# Interface edits in an antibody Fv modelled against a bacterial methylation subunit

The starting design is an antibody Fv whose heavy chain (HC) and light chain (LC) both sit against a type II restriction-modification system methylation subunit from Gammaproteobacteria. All structures and binding changes here are computed, and none is measured in the lab.

Target: MATIVNTKLGEHRGKKRVWLEGQKLLREGYYPGMKYDLELKDSQVVLRVKEEGKFTISKRERNGRVSPIIDLTVQELATVFDGVEMLRVFIRNGAIVISAHHQQERVIERVNRLISKLENGESLSVCSLFHGGA

Starting design: VH: QVQLQQPGAELVKPGTSMKLSCKASGYSKTSNLLHWVKQRPGQGLEWIGMIHLEVGVPKYNENFKSKATLTVDKSSSTAYMQFSSLTSEDSAVYYCVRYGPISSDSDSENDYWGQGTTLTVSS VL: DIVLTQSPASLAVSLGQRATISCRASESLGDFFSNEMHWYQQKPGQPPKLLIFRVSELASGIPVRFSGSGSRTDFTLTINPVEADDVATYYCHQYFMQKTTFGSGTKLEIK

Predicted structure:
Amino acid sequence: MATIVNTKLGEHRGKKRVWLEGQKLLREGYYPGMKYDLELKDSQVVLRVKEEGKFTISKRERNGRVSPIIDLTVQELATVFDGVEMLRVFIRNGAIVISAHHQQERVIERVNRLISKLENGESLSVCSLFHGGA
Amino acid sequence: QVQLQQPGAELVKPGTSMKLSCKASGYSKTSNLLHWVKQRPGQGLEWIGMIHLEVGVPKYNENFKSKATLTVDKSSSTAYMQFSSLTSEDSAVYYCVRYGPISSDSDSENDYWGQGTTLTVSS
Amino acid sequence: DIVLTQSPASLAVSLGQRATISCRASESLGDFFSNEMHWYQQKPGQPPKLLIFRVSELASGIPVRFSGSGSRTDFTLTINPVEADDVATYYCHQYFMQKTTFGSGTKLEIK
């Protein structure tokens, strides 16, 4: 089983950034202080938990609560995700897989949400669908 | 130095509820994940679950979810295991442990084990 | 859930000879963590003590007569030569992020 997160490829001081935090990490067994390495695989960045990993899951303290943070700003993000705005992140037991969330998939998801609203909501007035230009 | 302090023995009656303690002290080069392990007399080791000493969110062996509740008092670095309703099957030694080399959040070359609490559930 | 089955359950070995203890996992951890198998020694009245971690790495202060090997589902602890101080119960132990388990245990005695 995996936790799936759709997130924006961020930017900080001119570098691409991936930010993951909180319960989604804890749920899958990722805690502060755990070490990991990064691997590039095709068009993916893979985080592997490893005893002598180069990176460490950090912590954030807010309102007395401590939660895990994965904050990636490595140069490989710019290479792997050139021209990418959105990411799909699979948080699995032992590995986190970060992939581009393709534009076509986002469009399909928007259309499906609209269809669901029409099916569950009121019948829209014919006027709102077909009357008027712009 | 890292130490895990547990009471040596507890004698309780069936059907009661009880809370075992494990106080962590020393510098935190080792893991902040504190694990609980059960060992019945003459039997093997069973993993109960773990809790992170700062985050306070536990994970459980499925077989123990209905029996044990893990908590931590962050200010005193003391972990607790509370039993829901004791039976004679709960009579065992209970260890707490902070793993060293096998835990990815540890820089220690050593495990740190409590000396164990011997729990006897007897009518 | 992964089950760790050790064989034999008990073993009697003469001083100076080799002892071999096997641990079989009911399934591999998968691509990422198949090497997360460890070995512990426990003497009566004491907590377990780490001997070998990640299949074959010797823990601090452990004599080189202890060694480990294996992969995927089959792992071995070897004690060579066996000494009187080695009388104990030995456990394989899988540790990985969420759930961990201990093997069934192997009691070592001197003939």

Numbering is sequential along each chain and follows no antibody scheme. CDR-H1 and CDR-H2 surround target Tyr31, an exposed loop residue, while CDR-H3 runs along the strand carrying target Lys35. CDR-L1 and CDR-L3 cover the area around target Gly94, and CDR-L2 reaches target Glu51. Each round is compared with the parent sequence, the best design up to that point.

## 1. LC Arg54→Ile

LC Arg54, in CDR-L2, lies against target Glu51 and forms a salt bridge with it. With isoleucine, predicted affinity decreases sharply, and the parent sequence stays. No reliable binding mode emerges. A short hydrocarbon side chain probably leaves the acidic target residue without a partner.

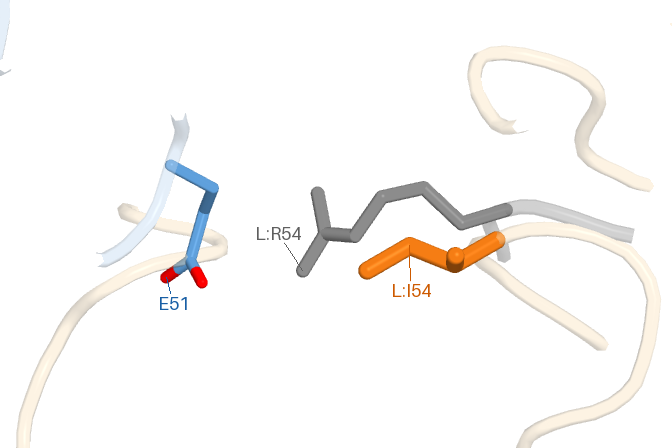
LC Arg54→Ile overlaid on the parent pose, with the old side chain gray, the new one orange and target Glu51 blue. Throughout, dashed lines are the polar contacts of just the one model drawn; the text goes by what most predictions agree on, which may be fewer bonds.

## 2. HC Asp107→Tyr

HC Asp107, in CDR-H3, forms a salt bridge with target Lys35. The tyrosine variant ranks far worse and is dropped. Its placement on the target is uncertain. The edit removes a charge and adds bulk, but the contacts do not establish that either causes the decline.

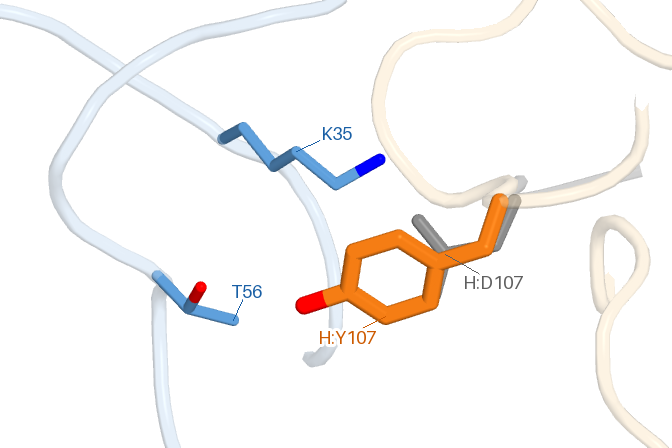
HC Asp107→Tyr with target Lys35 and Thr56.

## 3. HC Leu33→Ala + HC Asp105→Gly

HC Leu33 in CDR-H1 touches target Tyr31, and HC Asp105 in CDR-H3 rests on target Gly33 and Met34. The pair comes out far behind in the prediction and is discarded. The complex is no longer well defined. Both edits remove contact surface, and glycine may also loosen the loop, but their effects cannot be separated.

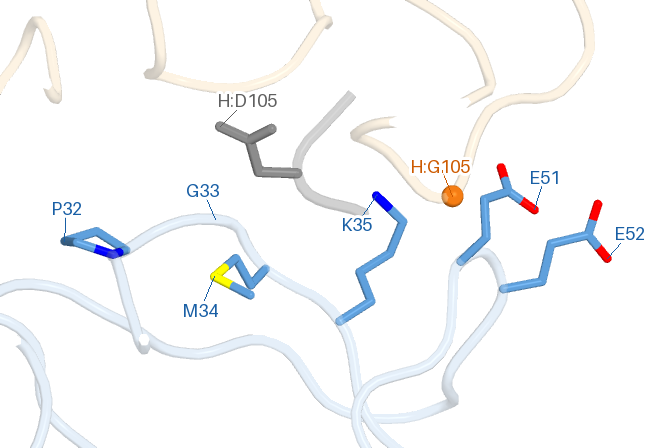
HC Asp105→Gly overlaid on the parent pose, with target Pro32, Gly33, Met34, Lys35, Glu51 and Glu52.

## 4. LC Gln98→Asp

LC Gln98, in CDR-L3, only grazes target Arg27, Glu28, Gly29 and Asn93. Aspartate brings a large decrease in predicted affinity and is not kept. The Fv cannot be placed with confidence, plausibly because the new carboxylate repels target Glu28 at the end of a helix.

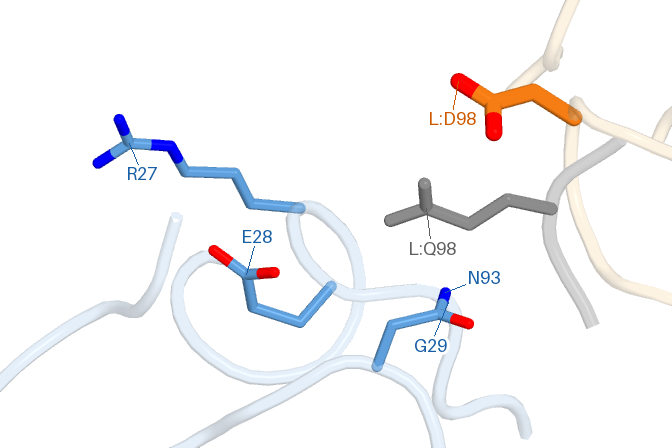
LC Gln98→Asp overlaid on the parent pose, with target Arg27, Glu28, Gly29 and Asn93.

## 5. HC Val55→Pro + LC Arg54→Tyr

HC Val55, in CDR-H2, sits in a hydrophobic patch of target Leu26, Tyr31, Pro32 and Val66, while LC Arg54 pairs with target Glu51. This variant ranks far worse, leaving the parent sequence unchanged. It has no dependable pose. Losing the arginine could be enough, as in round 1, so the effect of proline remains unknown.

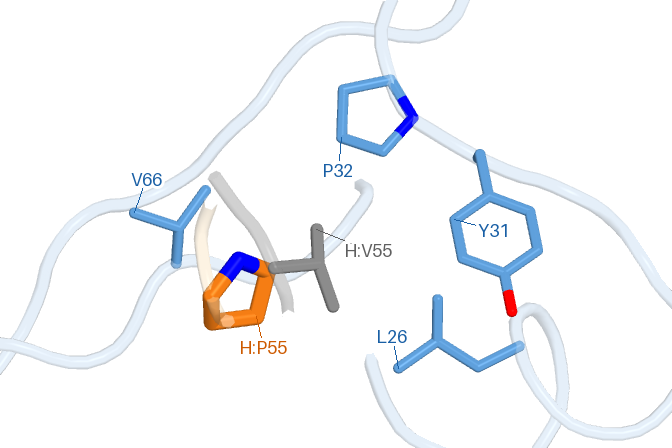
HC Val55→Pro overlaid on the parent pose, with target Leu26, Tyr31, Pro32 and Val66.

## 6. HC Asp107→Tyr + LC Gln98→His

HC Asp107 pairs with target Lys35, and LC Gln98 skims target Arg27 to Gly29 and Asn93. Predicted affinity increases, and the double variant becomes the parent sequence.

HC Tyr107 lies against target Lys35, LC His98 settles on target Glu28 and Gly29, and HC Lys59 gains packing against target Arg27. Because the tyrosine alone fares badly in round 2, histidine makes the difference in this background. Its ring may fit the helix end without adding negative charge.

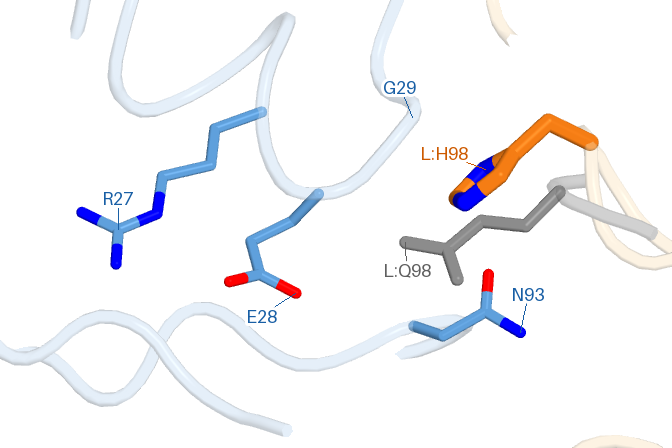
LC Gln98→His with target Arg27, Glu28, Gly29 and Asn93.

## 7. LC Arg54→Ser

LC Arg54 still forms its salt bridge with target Glu51. Serine comes out far behind in the prediction, so arginine stays. No trustworthy complex is obtained. A small polar residue does as poorly as a hydrophobic one, which suggests that the position depends on arginine's charge and reach.

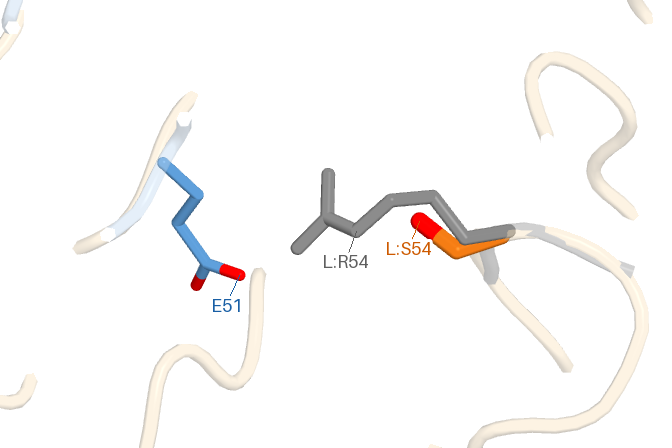
LC Arg54→Ser overlaid on the parent pose, with target Glu51.

## 8. LC Phe96→Trp

LC Phe96, in CDR-L3, rests on the target loop at Asn93 and Gly94. Predicted affinity decreases steeply with tryptophan, and the edit is dropped.

The new ring keeps only target Gly94. On the other chain, HC Leu33 loses target Tyr31, and HC Lys59 loses its hydrogen bonds to the backbone of target Leu26 and Arg27. The larger ring probably shifts the whole Fv.

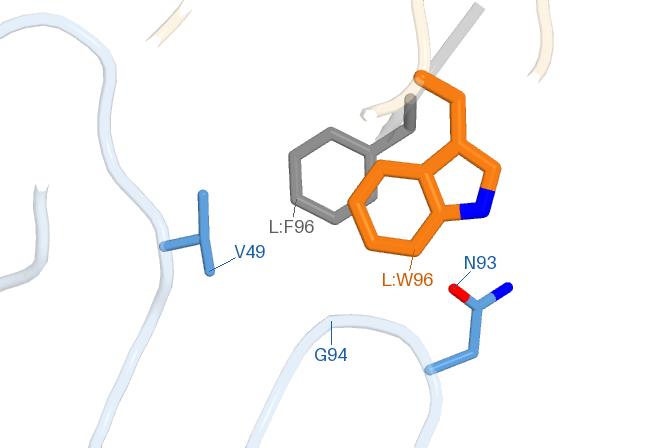
LC Phe96→Trp with target Val49, Asn93 and Gly94.

## 9. HC Pro58→Phe

HC Pro58, in CDR-H2, makes only glancing contact with target Tyr31. The phenylalanine variant ranks much worse and is set aside.

The ring finds no lasting partner on the target. HC Val57 gains packing against target Tyr31 but loses its backbone hydrogen bond to it. HC Val55 also loses that tyrosine, and HC Lys59 loses its bond to the target Leu26 backbone. Proline's rigidity likely holds these neighbours in position.

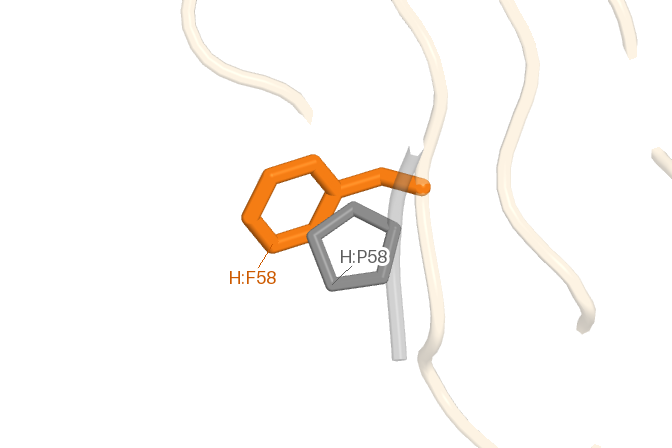
HC Pro58→Phe, with no target residue near enough to draw.

## 10. LC Met97→Ile

LC Met97, in CDR-L3, nestles among target Gly29, Tyr30, Met34, Val49 and Asn93. Isoleucine puts the design far behind in the prediction, and methionine is retained. The binding mode becomes uncertain. Both residues are hydrophobic, but the shorter, β-branched isoleucine probably cannot follow methionine's flexible path into this site.

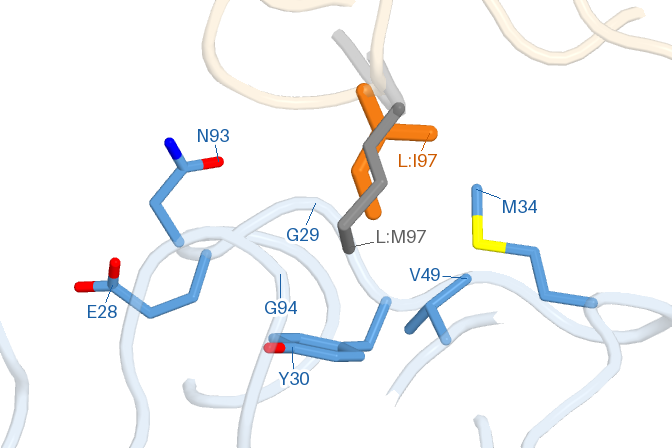
LC Met97→Ile with target Glu28, Gly29, Tyr30, Met34, Val49, Asn93 and Gly94.

## 11. HC Leu33→Asp

HC Leu33 contributes to the cluster around target Tyr31. With aspartate, predicted affinity decreases greatly, and the parent sequence stands. The prediction settles on no clear arrangement. Burying a carboxylate against an aromatic ring likely carries a desolvation cost that leucine avoids.

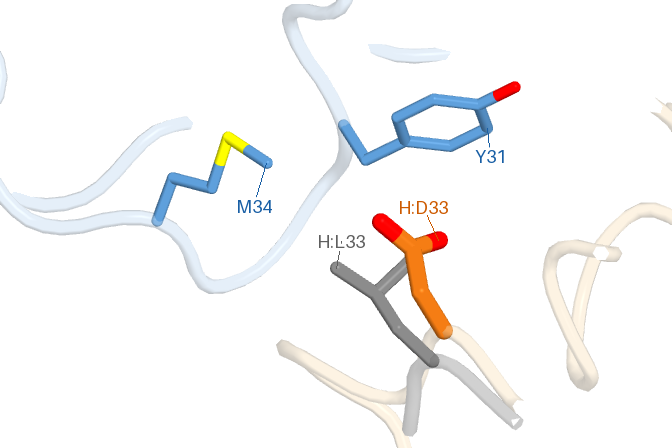
HC Leu33→Asp overlaid on the parent pose, with target Tyr31 and Met34.

## 12. HC Val57→Tyr

HC Val57, in CDR-H2, hydrogen-bonds to target Tyr31 through its backbone. Tyrosine ranks better and enters the parent sequence.

The backbone bond persists, and the ring adds packing against target Leu26 and Tyr31. Meanwhile HC Val55 loses target Tyr31, and HC Lys59 gives up its bond to target Leu26 and its packing on target Arg27. Fuller coverage of the hydrophobic patch appears to outweigh these losses.

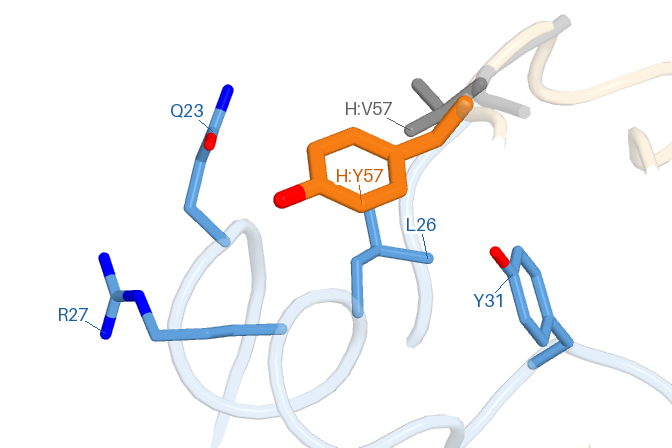
HC Val57→Tyr with target Gln23, Leu26, Arg27 and Tyr31.

## 13. LC Phe33→Asn

LC Phe33, in CDR-L1, rests on target Gly94 in the starting design but only brushes target Asn93 in the parent sequence. Asparagine comes out ahead in the prediction and is carried forward.

Its contact with target Asn93 is just as faint. Neighbouring LC Phe32 gains target Gly94, while LC Met97 loses target Asn93. Removing an underused ring may let the loop settle, though the new residue's own contacts do not explain the gain.

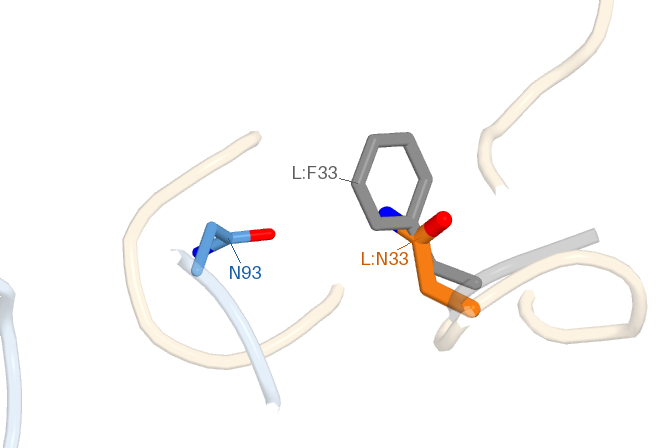
LC Phe33→Asn with target Asn93.

## 14. LC His98→Gln

LC His98 lies against target Glu28 and Gly29, and this edit restores the starting residue. Predicted affinity is essentially unchanged, so histidine stays. Glutamine now covers the same residues and hydrogen-bonds to the target Glu28 backbone. The advantage of histidine in round 6 therefore seems to depend on the surrounding sequence.

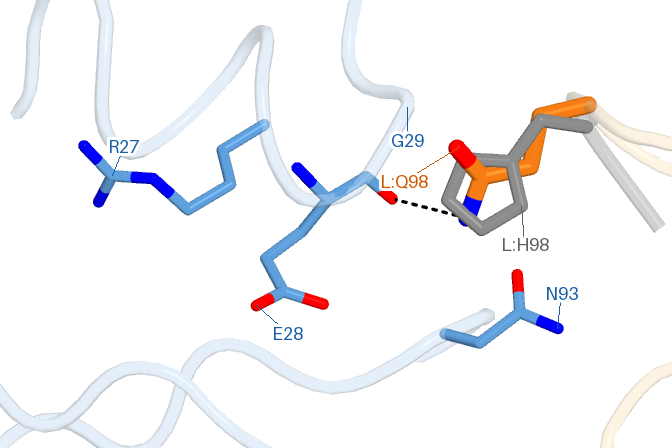
LC His98→Gln with target Arg27, Glu28, Gly29 and Asn93.

## 15. HC Tyr107→Asp

HC Tyr107 rests against target Lys35. Returning to aspartate ranks about level, and the parent sequence keeps tyrosine. The salt bridge re-forms, suggesting that charge pairing and ring packing serve similarly here. The large decline in round 2 thus appears specific to that background, and the contacts do not explain it.

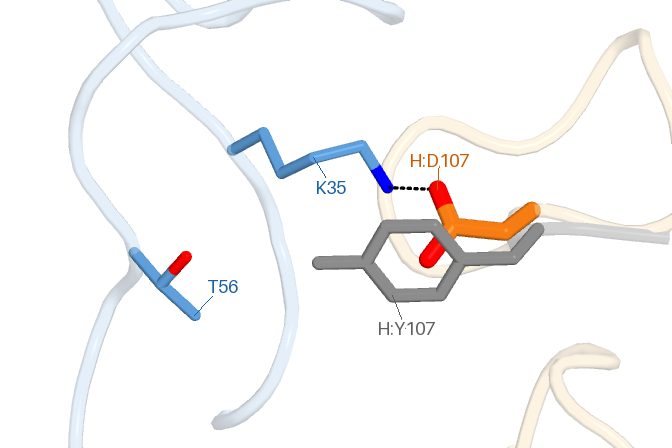
HC Tyr107→Asp with target Lys35 and Thr56.

## The best design and what the target favors

The best design comes from round 13 and carries HC Val57→Tyr + HC Asp107→Tyr + LC Phe33→Asn + LC Gln98→His. It ranks far better than the start, and its interface is predicted with confidence.

Final design: VH: QVQLQQPGAELVKPGTSMKLSCKASGYSKTSNLLHWVKQRPGQGLEWIGMIHLEVGYPKYNENFKSKATLTVDKSSSTAYMQFSSLTSEDSAVYYCVRYGPISSDSYSENDYWGQGTTLTVSS VL: DIVLTQSPASLAVSLGQRATISCRASESLGDFNSNEMHWYQQKPGQPPKLLIFRVSELASGIPVRFSGSGSRTDFTLTINPVEADDVATYYCHQYFMHKTTFGSGTKLEIK

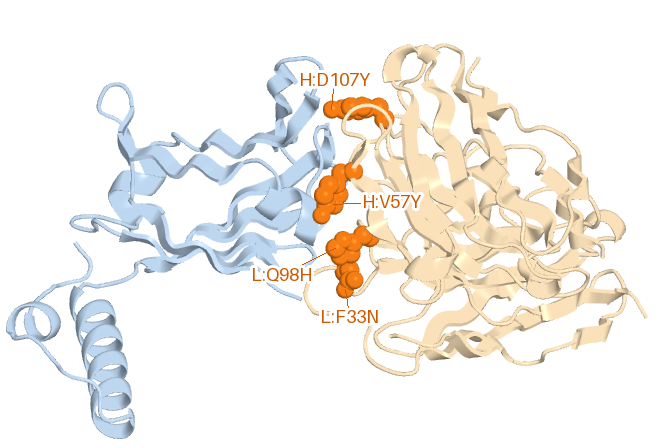
The final complex, with the target pale blue, the binder pale orange and side chains that differ from the start as orange spheres.

The predictions favor a largely hydrophobic and aromatic surface over target Leu26, Tyr31 and Pro32, supplied by HC Leu33, Met50, His52, Val55 and Tyr57, with HC Pro58 probably shaping the loop. On the light chain they favor flexible Met97 between target Tyr30, Met34 and Val49, a phenylalanine-sized ring at LC position 96, and the long, positive LC Arg54 opposite target Glu51.

CDR-H3 holds target Lys35 through backbone hydrogen bonds from HC Ser104 and Ser106. In the final background, HC position 107 accepts tyrosine or aspartate and LC position 98 accepts histidine or glutamine, each tested singly. At LC position 33, the smaller, polar asparagine is preferred to phenylalanine.

The predictions disfavor aspartate at HC position 33 or LC position 98, loss of the charge at LC position 54, a larger ring at LC position 96, β-branching at LC position 97, and phenylalanine in place of HC Pro58.